The binder covers a mostly helical surface of adenosine 5'-phosphosulfate reductase from Betaproteobacteria, where leucines and aromatic rings lie among charged and polar side chains. All structures and outcomes here come from computer modelling, and none is measured.

Target sequence: MNIVNFRLNSFVKTVLDALNNIVTDYKPAVFASSLAAEDMVLTDLILRNNFDINIFTLNTGRLHSETLNMLNKIYLTYKYKIKVYYPLNSEVNNYIFKNGINAFYDSVQMRKKCCYIRKVKPLKKALIGNKSWITGQRRTQSITRSNLVLKEKDIIHNGIIKFNPLYNWLEKDIWNYINTYNVPYNTLYDNGYLSIGCEPCTRPTEKGKDIRSGRWWWENSNIKECGLHVLDGKLIRIKSQKGI

Starting binder: RSLYALFTEAMSPDQIASPRADELVAEIGRRPRDIYFAQLLLDLALGQAPAWRRRSRSERRGYRRVMRRLIRIAARFSPRIGRRYQRAFRAVQ

Modelled complex:
């Protein structure tokens, strides 16, 4: 046992202080879990400490069976039933009828439309009535998240307060927590996955490659990553987009 | 109230030497949990040892009393883990 793990202890304390602040001043609060490793760290901290924060997930209809099995693991471990939101069936059916079941392979626009129907709209529904929401997002997950902060006003969702308690955690910190406190996690991480989304849009990440290289791997990375090129004093920043 | 809220009140300089800290730790001990959660609270409390060394004699005595109680709670789930934390606590005194 590592008797003195000052880094992990400091990081965990900061998260717990943030969660305590949320339940004191920002209720009703919800946690949007994608059932990823980061989200399991927050799930463990929320549920074992009995914080009054509701947890939900978005079932897009295209998730891995291992991801859906996390709902069972969470119930067995914590006796907690995560609320599940689904996309509107009529919109999914119309997208498929008009474009094909896997049209998100055809263009970035088709992929974004798929994500809008299956993720963005159900997320908006799940946030209704809440003063704040929480994510497991971290700065090192992507270039678009590099400026993520602990607390921000979420203008996209009508000014709801968004908390990102893990914003400065590294991947090693996530796994240090999971291993130290025996937190359940998606078995796909044992099979070379570092980032897990919808099954058709996710594949294993090659060792030493960027964490997101297994996500939307068929898209041109120059178009997807960033239209910005930085010279001192000439930085033009394009607003980064979304993801749960 | 969350268990973390009870823990932080018990571990506050205002309460650490008082009977209130004893009441709060007793309440933590009555709630269902597993050994990993007891370990989480113990790891947080051990991490505070350097800060408590700079406090008054009564506050340091209160900190040691709370630590012994938390270790006893963990020992109910695993005597081996309780002994490990007892050794770790002696090492940071």
């Amino acid at each position: 046992m590592n008797i003195v793990n000052f880094r992990l202890n400091s990081f965990v304390k900061t998260v717990l202080d943030a969660l305590n602040n949320i339940v004191t001043d920002y209720k009703p609060a919800v946690f949007a879990s994608s059932l990823a490793a980061e989200d399991m760290v927050l799930t463990d901290l929320i549920l074992r400490n009995n914080f009054d924060i509701n947890i939900f997930t978005l079932n897009t209809g295209r998730l891995h069976s291992e991801t859906l099995n996390m709902l069972n693991k969470i119930y067995l471990t914590y006796k907690y039933k995560i609320k599940v939101y689904y996309p509107l069936n009529s919109e999914v059916n119309n997208y498929i009828f008009k474009n094909g079941i896997n049209a998100f392979y055809d263009s970035v626009q088709m992929r974004k439309k798929c994500c809008y129907i299956r993720k963005v709209k159900p997320l908006k529904k799940a946030l209704i009535g809440n003063k704040s929401w929480i994510t497991g997002q971290r700065r090192t997950q992507s270039i678009t998240r590099s400026n993520l902060v602990l607390k921000e006003k979420d203008i996209i969702h009508n000014g709801i307060i968004k908390f990102n308690p893990l914003y400065n955690w590294l991947e090693k910190d996530i796994w240090n927590y999971i291993n130290t406190y025996n937190v359940p996690y998606n078995t796909l991480y044992d099979n070379g996955y570092l980032s897990i989304g919808c099954e058709p849009c996710t594949r294993p990440t090659e060792k030493g490659k960027d964490i997101r290289s297994g996500r939307w791997w068929w898209e041109n990375s120059n178009i997807k990553e960033c239209g910005l090129h930085v010279l001192d004093g000439k930085l033009i920043r394009i607003k980064s987009q979304k993801g749960i | 109230r969350s268990l973390y809220a009870l823990f932080t009140e018990a571990m506050s300089p205002d309460q650490i030497a008082s009977p209130r800290a004893d009441e709060l730790v007793a309440e933590i001990g009555r709630r269902p949990r597993d050994i990993y959660f007891a370990q989480l609270l113990l790891d947080l409390a051990l991490g505070q040892a350097p800060a408590w060394r700079r406090r008054s004699r009564s506050e340091r005595r209160g900190y040691r009393r709370v630590m012994r109680r938390l270790i006893r709670i963990a020992a109910r789930f695993s005597p081996r883990i309780g002994r490990r934390y007892q050794r770790a606590f002696r090492a940071v005194q």

Each round makes swaps in the binder's parent sequence, the best design so far, and is compared with it. The parent stays unless a variant comes out ahead.

What happens with Tyr4→Phe, Leu40→Asn and Leu44→Met together? Tyr4 lies against target Leu16, Asn20 and Phe51 and hydrogen-bonds to Asp17 and Asn49; Leu40 touches target Tyr181, and Leu44 target Lys13. The combination is predicted to weaken binding greatly. Asn40 bonds to target Tyr177 and Met44 extends to target Asn9 and Leu16, but Phe4 loses its hydrogen bonds. Those losses, or a less hydrophobic position 40, may outweigh the gains.

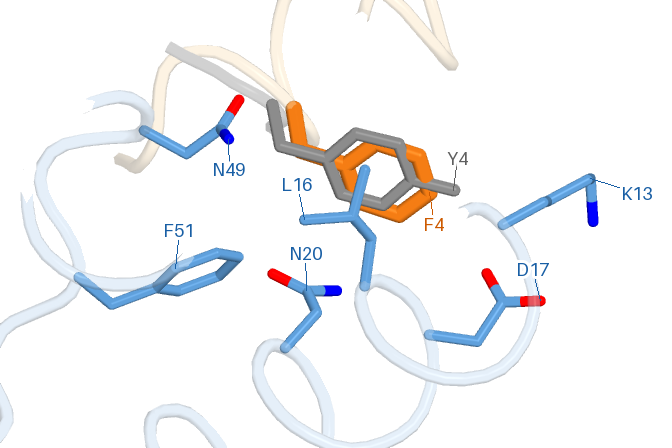
Tyr4→Phe near target Leu16, Asp17 and Phe51, with the old side chain gray, the new one orange and the target's residues blue. Each close-up shows one of several predicted models, with close polar atoms joined by dashes; the description keeps to bonds found in a majority of the models.

Asp34, in a binder loop, forms a salt bridge with target Arg48, so how does Asp34→Tyr fare? It comes out far behind in the prediction, with no reliable placement on the target. Neutral tyrosine cannot replace the charge pairing, which probably helps anchor the binder.

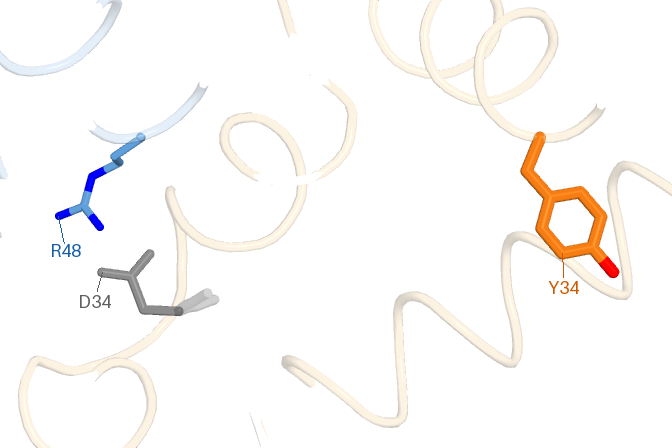
Asp34→Tyr beside target Arg48, overlaid on the parent's pose.

What about Asp43→Asn, where the binder's third helix hydrogen-bonds to target Tyr181 and makes a backbone hydrogen bond with Asn9? This swap is predicted to stabilize the complex and enters the parent sequence. The bonds persist, so contacts do not explain the gain. A neutral amide may cost less to shield from water than a carboxylate.

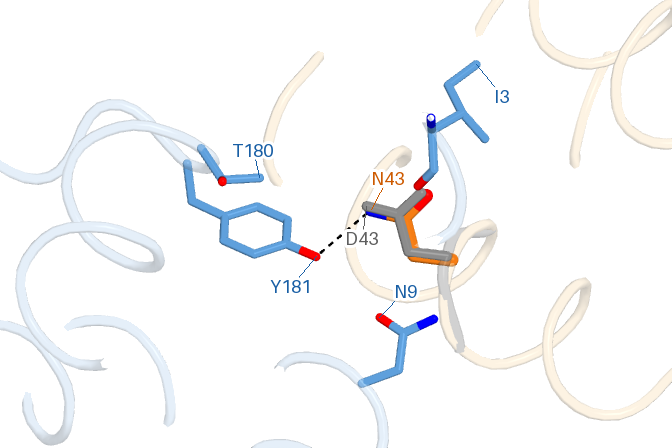
Asp43→Asn near target Asn9, Thr180 and Tyr181.

Ser2 rests on target Phe51; what does Ser2→Leu do? The variant is predicted to bind much more weakly. Leu2 adds contact with target Asn50, and Leu44 with target Val12, but binder Leu3 loses its backbone-to-backbone hydrogen bond with target Asn49. The extra bulk may push the backbones out of alignment.

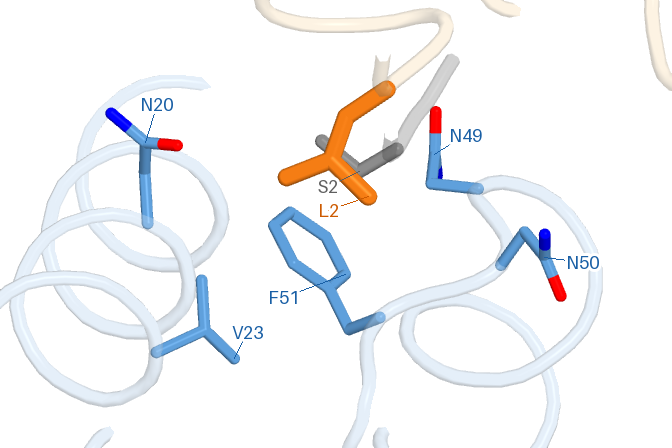
Ser2→Leu beside target Asn49, Asn50 and Phe51.

How do Tyr36→Thr, Leu40→Met and Leu44→Gln fare? Tyr36 meets target Tyr181 and Asn182, Leu40 target Leu45 and Tyr181, and Leu44 target Lys13. Together the swaps are predicted to destabilize the complex severely, and its arrangement becomes uncertain. Losing aromatic and hydrophobic surface along this helix is a plausible cause, though no swap can be singled out.

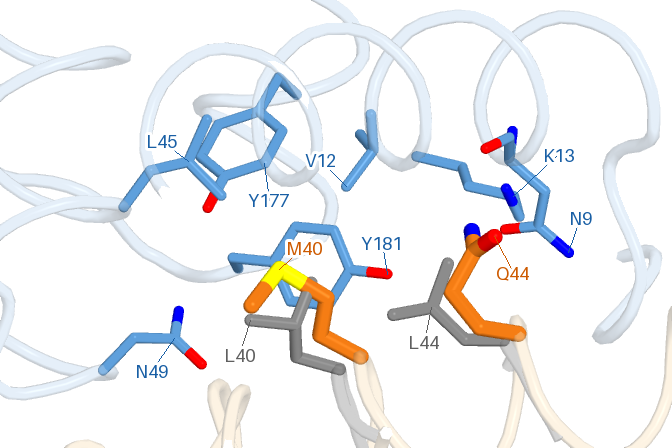
Leu44→Gln and Leu40→Met near target Lys13, Leu45 and Tyr181, overlaid on the parent's pose.

Leu41 only grazes target Asn49, so what follows from Leu41→Met? Predicted binding is essentially unchanged, and the parent keeps leucine. Methionine makes equally faint contact, suggesting that either hydrophobic side chain serves at this edge.

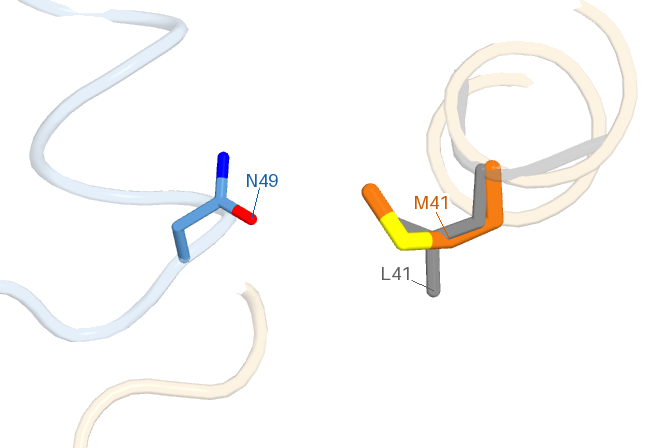
Leu41→Met beside target Asn49.

What comes of Ser2→His, Asn43→Ala and Arg84→Tyr? Ser2 touches target Phe51, Asn43 bonds to target Asn9 and Tyr181, and Arg84 lies against target Ile3. The set falls far behind in the prediction. His2 bonds to target Asn20 and Tyr84 reaches target Val4, but Ala43 gives up its hydrogen bonds and Tyr4 loses touch with target Asn49. The missing bonds and added bulk at position 2 are both suspects.

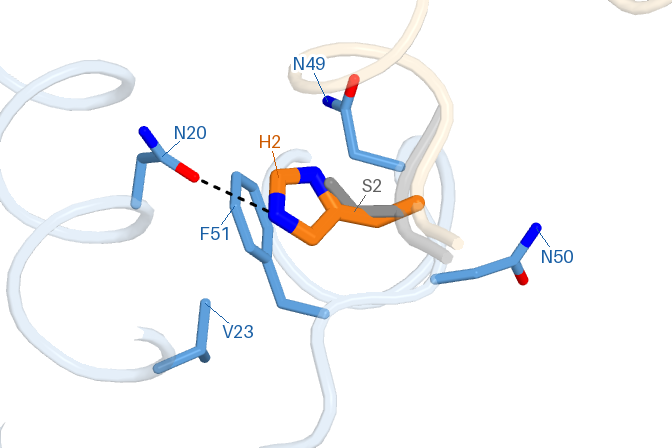
Ser2→His near target Asn20, Asn49 and Phe51.

Phe37 leans on target Arg48, Leu40 on target Leu45 and Tyr181, and Tyr85 on target Ile3; what do Phe37→Leu, Leu40→Phe and Tyr85→Lys do? They are predicted to weaken binding sharply, leaving no dependable model of the complex. Phe40 may crowd its site, or charged Lys85 may be a poor partner for an isoleucine, but the effects cannot be separated.

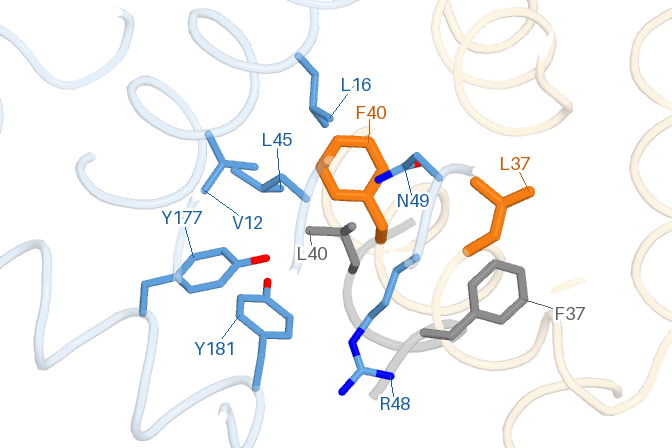
Leu40→Phe and Phe37→Leu near target Leu45, Arg48 and Tyr181, overlaid on the parent's pose.

What does Tyr4→Phe do alone, given that the ring sits among target Leu16, Asn20, Asn49 and Phe51 with a hydrogen bond to Asp17? It is predicted to weaken binding. Most ring contacts survive, but the bond to target Asp17 and the contact with Asn49 disappear. Since only a hydroxyl is removed, that group appears useful on this partly polar patch.

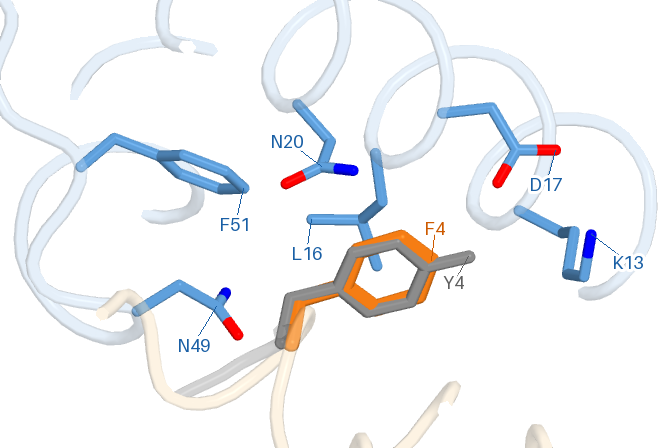
Tyr4→Phe among target Leu16, Asp17, Asn20 and Phe51.

How does the binder respond to Phe37→Ala, Leu40→Ile and Ala51→Glu? Phe37 touches target Arg48, Leu40 touches target Leu45 and Tyr181, and Ala51 has no lasting contact. The variant is predicted to bind more tightly, and all three swaps join the parent sequence. Ala37 still meets target Arg48, now alongside Ile40 and Tyr36, while Glu51 makes no stable contact. Binder Arg33 reaches target Lys79, and Leu44 target Asn9. Removing the ring may let the helix settle closer, although no swap earns credit alone.

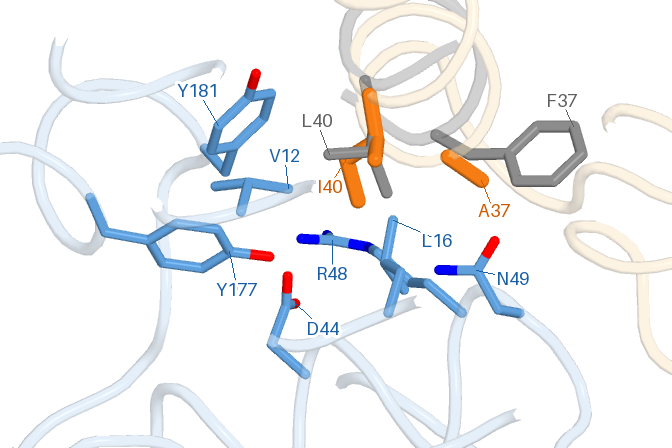
Leu40→Ile and Phe37→Ala near target Arg48, Asn49 and Tyr181.

What about Arg33→Trp, Ile40→Glu and Leu44→Trp? Arg33 touches target Lys79, Ile40 nestles against target Leu45, Arg48 and Tyr181, and Leu44 meets target Asn9 and Lys13. These swaps are predicted to destabilize the complex greatly, and the binder's position is unresolved. A charge in the largely hydrophobic site at 40 could be costly, as could the bulky tryptophans.

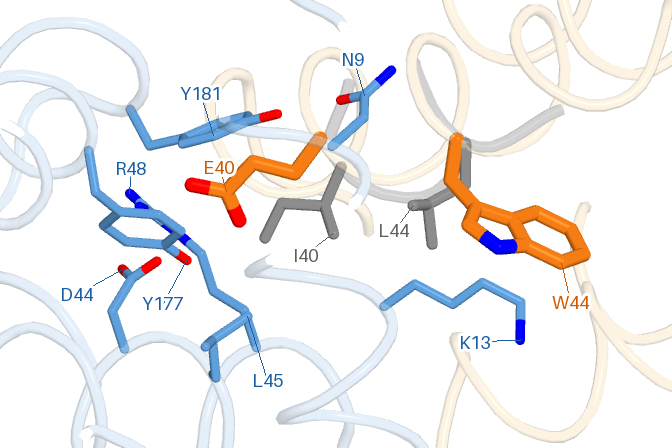
Ile40→Glu and Leu44→Trp near target Lys13, Leu45 and Tyr181, overlaid on the parent's pose.

Where do Arg33→Trp, Asp34→Tyr and Ile40→Phe lead, when the old residues meet target Lys79, Arg48 and the Leu45–Tyr181 patch, respectively? The variant is predicted to bind far more weakly. Trp33 shifts to target Thr77 and Phe40 spreads to target Leu16 and Asn49, but Tyr34 finds no consistent partner. The lost salt bridge is a likely contributor, since Asp34→Tyr alone also falls far behind.

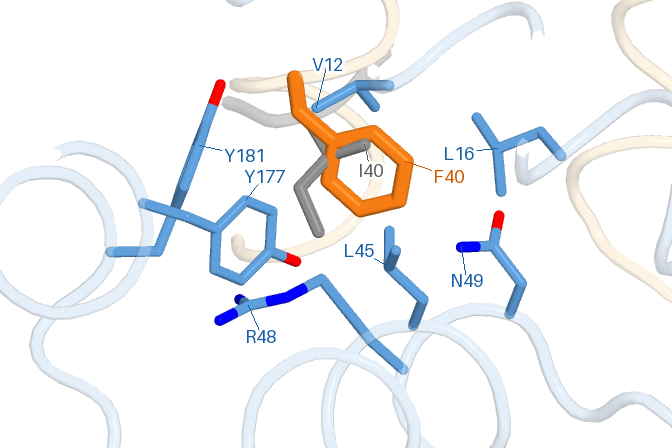
Ile40→Phe among target Leu16, Leu45, Arg48 and Tyr181.

Ala88 just brushes target Ile3; what is the effect of Ala88→Lys? The prediction is about level, so alanine stays. Lys88 and binder Ala91 now rest on target Ile3, while Ile40 loses target Leu45. These changes may offset one another, or simply matter little.

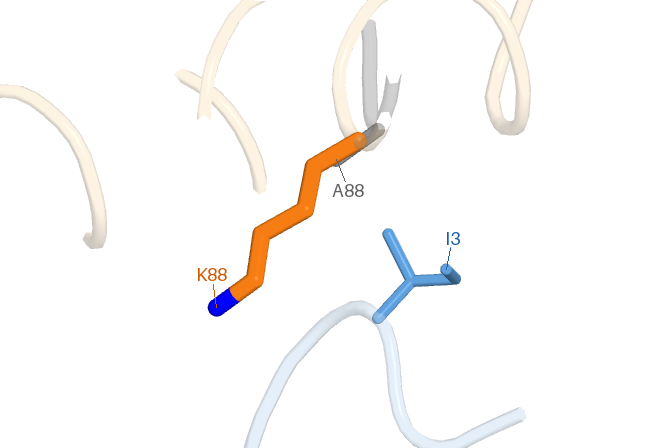
Ala88→Lys beside target Ile3.

What results from Ser2→Arg, Leu3→Gln and Arg84→Lys? Ser2 meets target Phe51, Leu3 touches target Asn49 and bonds to its backbone, and Arg84 touches target Ile3. The trio comes out far behind in the prediction, without a trustworthy binding geometry. A larger residue at position 2 again accompanies a large loss, though the other swaps may contribute.

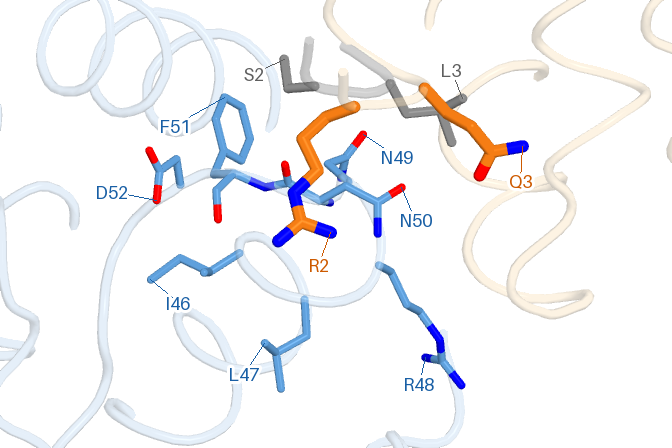
Ser2→Arg and Leu3→Gln near target Asn49, Asn50 and Phe51, overlaid on the parent's pose.

How do Ala37→Phe, Ile40→Leu and Arg84→Ala compare, with Ala37 against target Arg48, Ile40 against target Leu45, Arg48 and Tyr181, and Arg84 against target Ile3? They are predicted to destabilize the complex. Leu40 misses target Arg48, Ala84 hardly reaches the target, and the contacts of Arg33 with target Lys79 and Leu44 with target Asn9 vanish. This supports the Ala37 and Ile40 pairing, though shortening Arg84 could also be responsible.

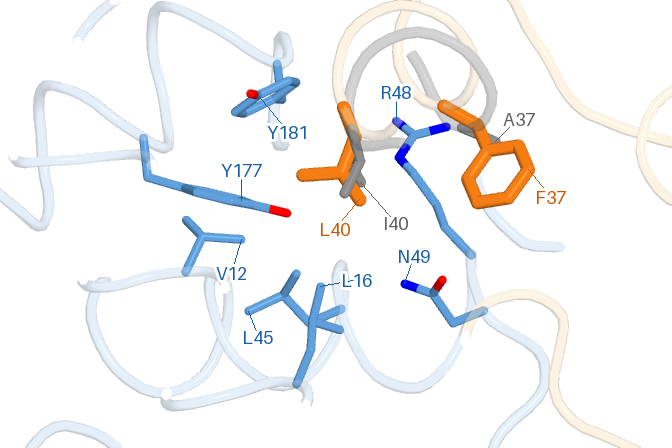
Ile40→Leu and Ala37→Phe near target Leu45, Arg48 and Tyr181.

Arg33 lies against target Lys79, so what does Arg33→Ile do? Predicted binding holds about steady, and arginine stays. Ile33 has no persistent contact, Asp34 sits closer against target Arg48, and Ile40 loses target Leu45 and Arg48. The contact with target Lys79 appears dispensable.

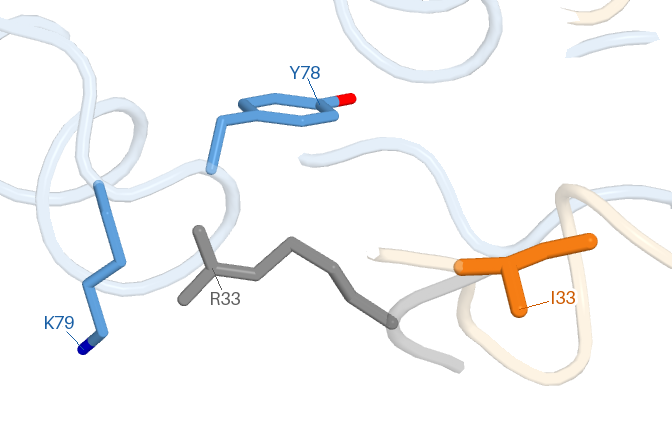
Arg33→Ile near target Tyr78 and Lys79.

The best design overall carries Phe37→Ala, Leu40→Ile, Asp43→Asn and Ala51→Glu. Its interface is modelled with confidence, and it is predicted to bind more tightly than the starting binder.

Final binder: RSLYALFTEAMSPDQIASPRADELVAEIGRRPRDIYAAQILLNLALGQAPEWRRRSRSERRGYRRVMRRLIRIAARFSPRIGRRYQRAFRAVQ

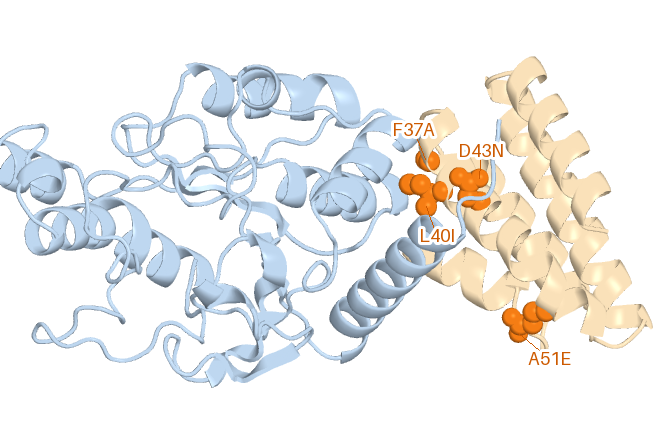
The whole final complex, with the target pale blue, the binder pale orange and side chains that differ from the start as orange spheres.

For this target, the predictions favor a small serine at binder position 2, next to Leu3's backbone bond with target Asn49, and a tyrosine at 4 that covers target Leu16 and Phe51 while bonding to Asp17. They favor aspartate at 34, paired with target Arg48, and neutral asparagine at 43, bonded to target Asn9 and Tyr181. Between these, small Ala37 and hydrophobic Ile40 are favored as a combination, with Tyr36 and Leu44 completing that face and Arg84 and Tyr85 covering target Ile3, though none of these is tested alone. Positions 33, 41 and 88 tolerate the single swaps tried. The predictions argue against enlarging position 2, removing the hydroxyl at 4 or losing the charge at 34 and, less certainly, against polar, charged or aromatic side chains at 40.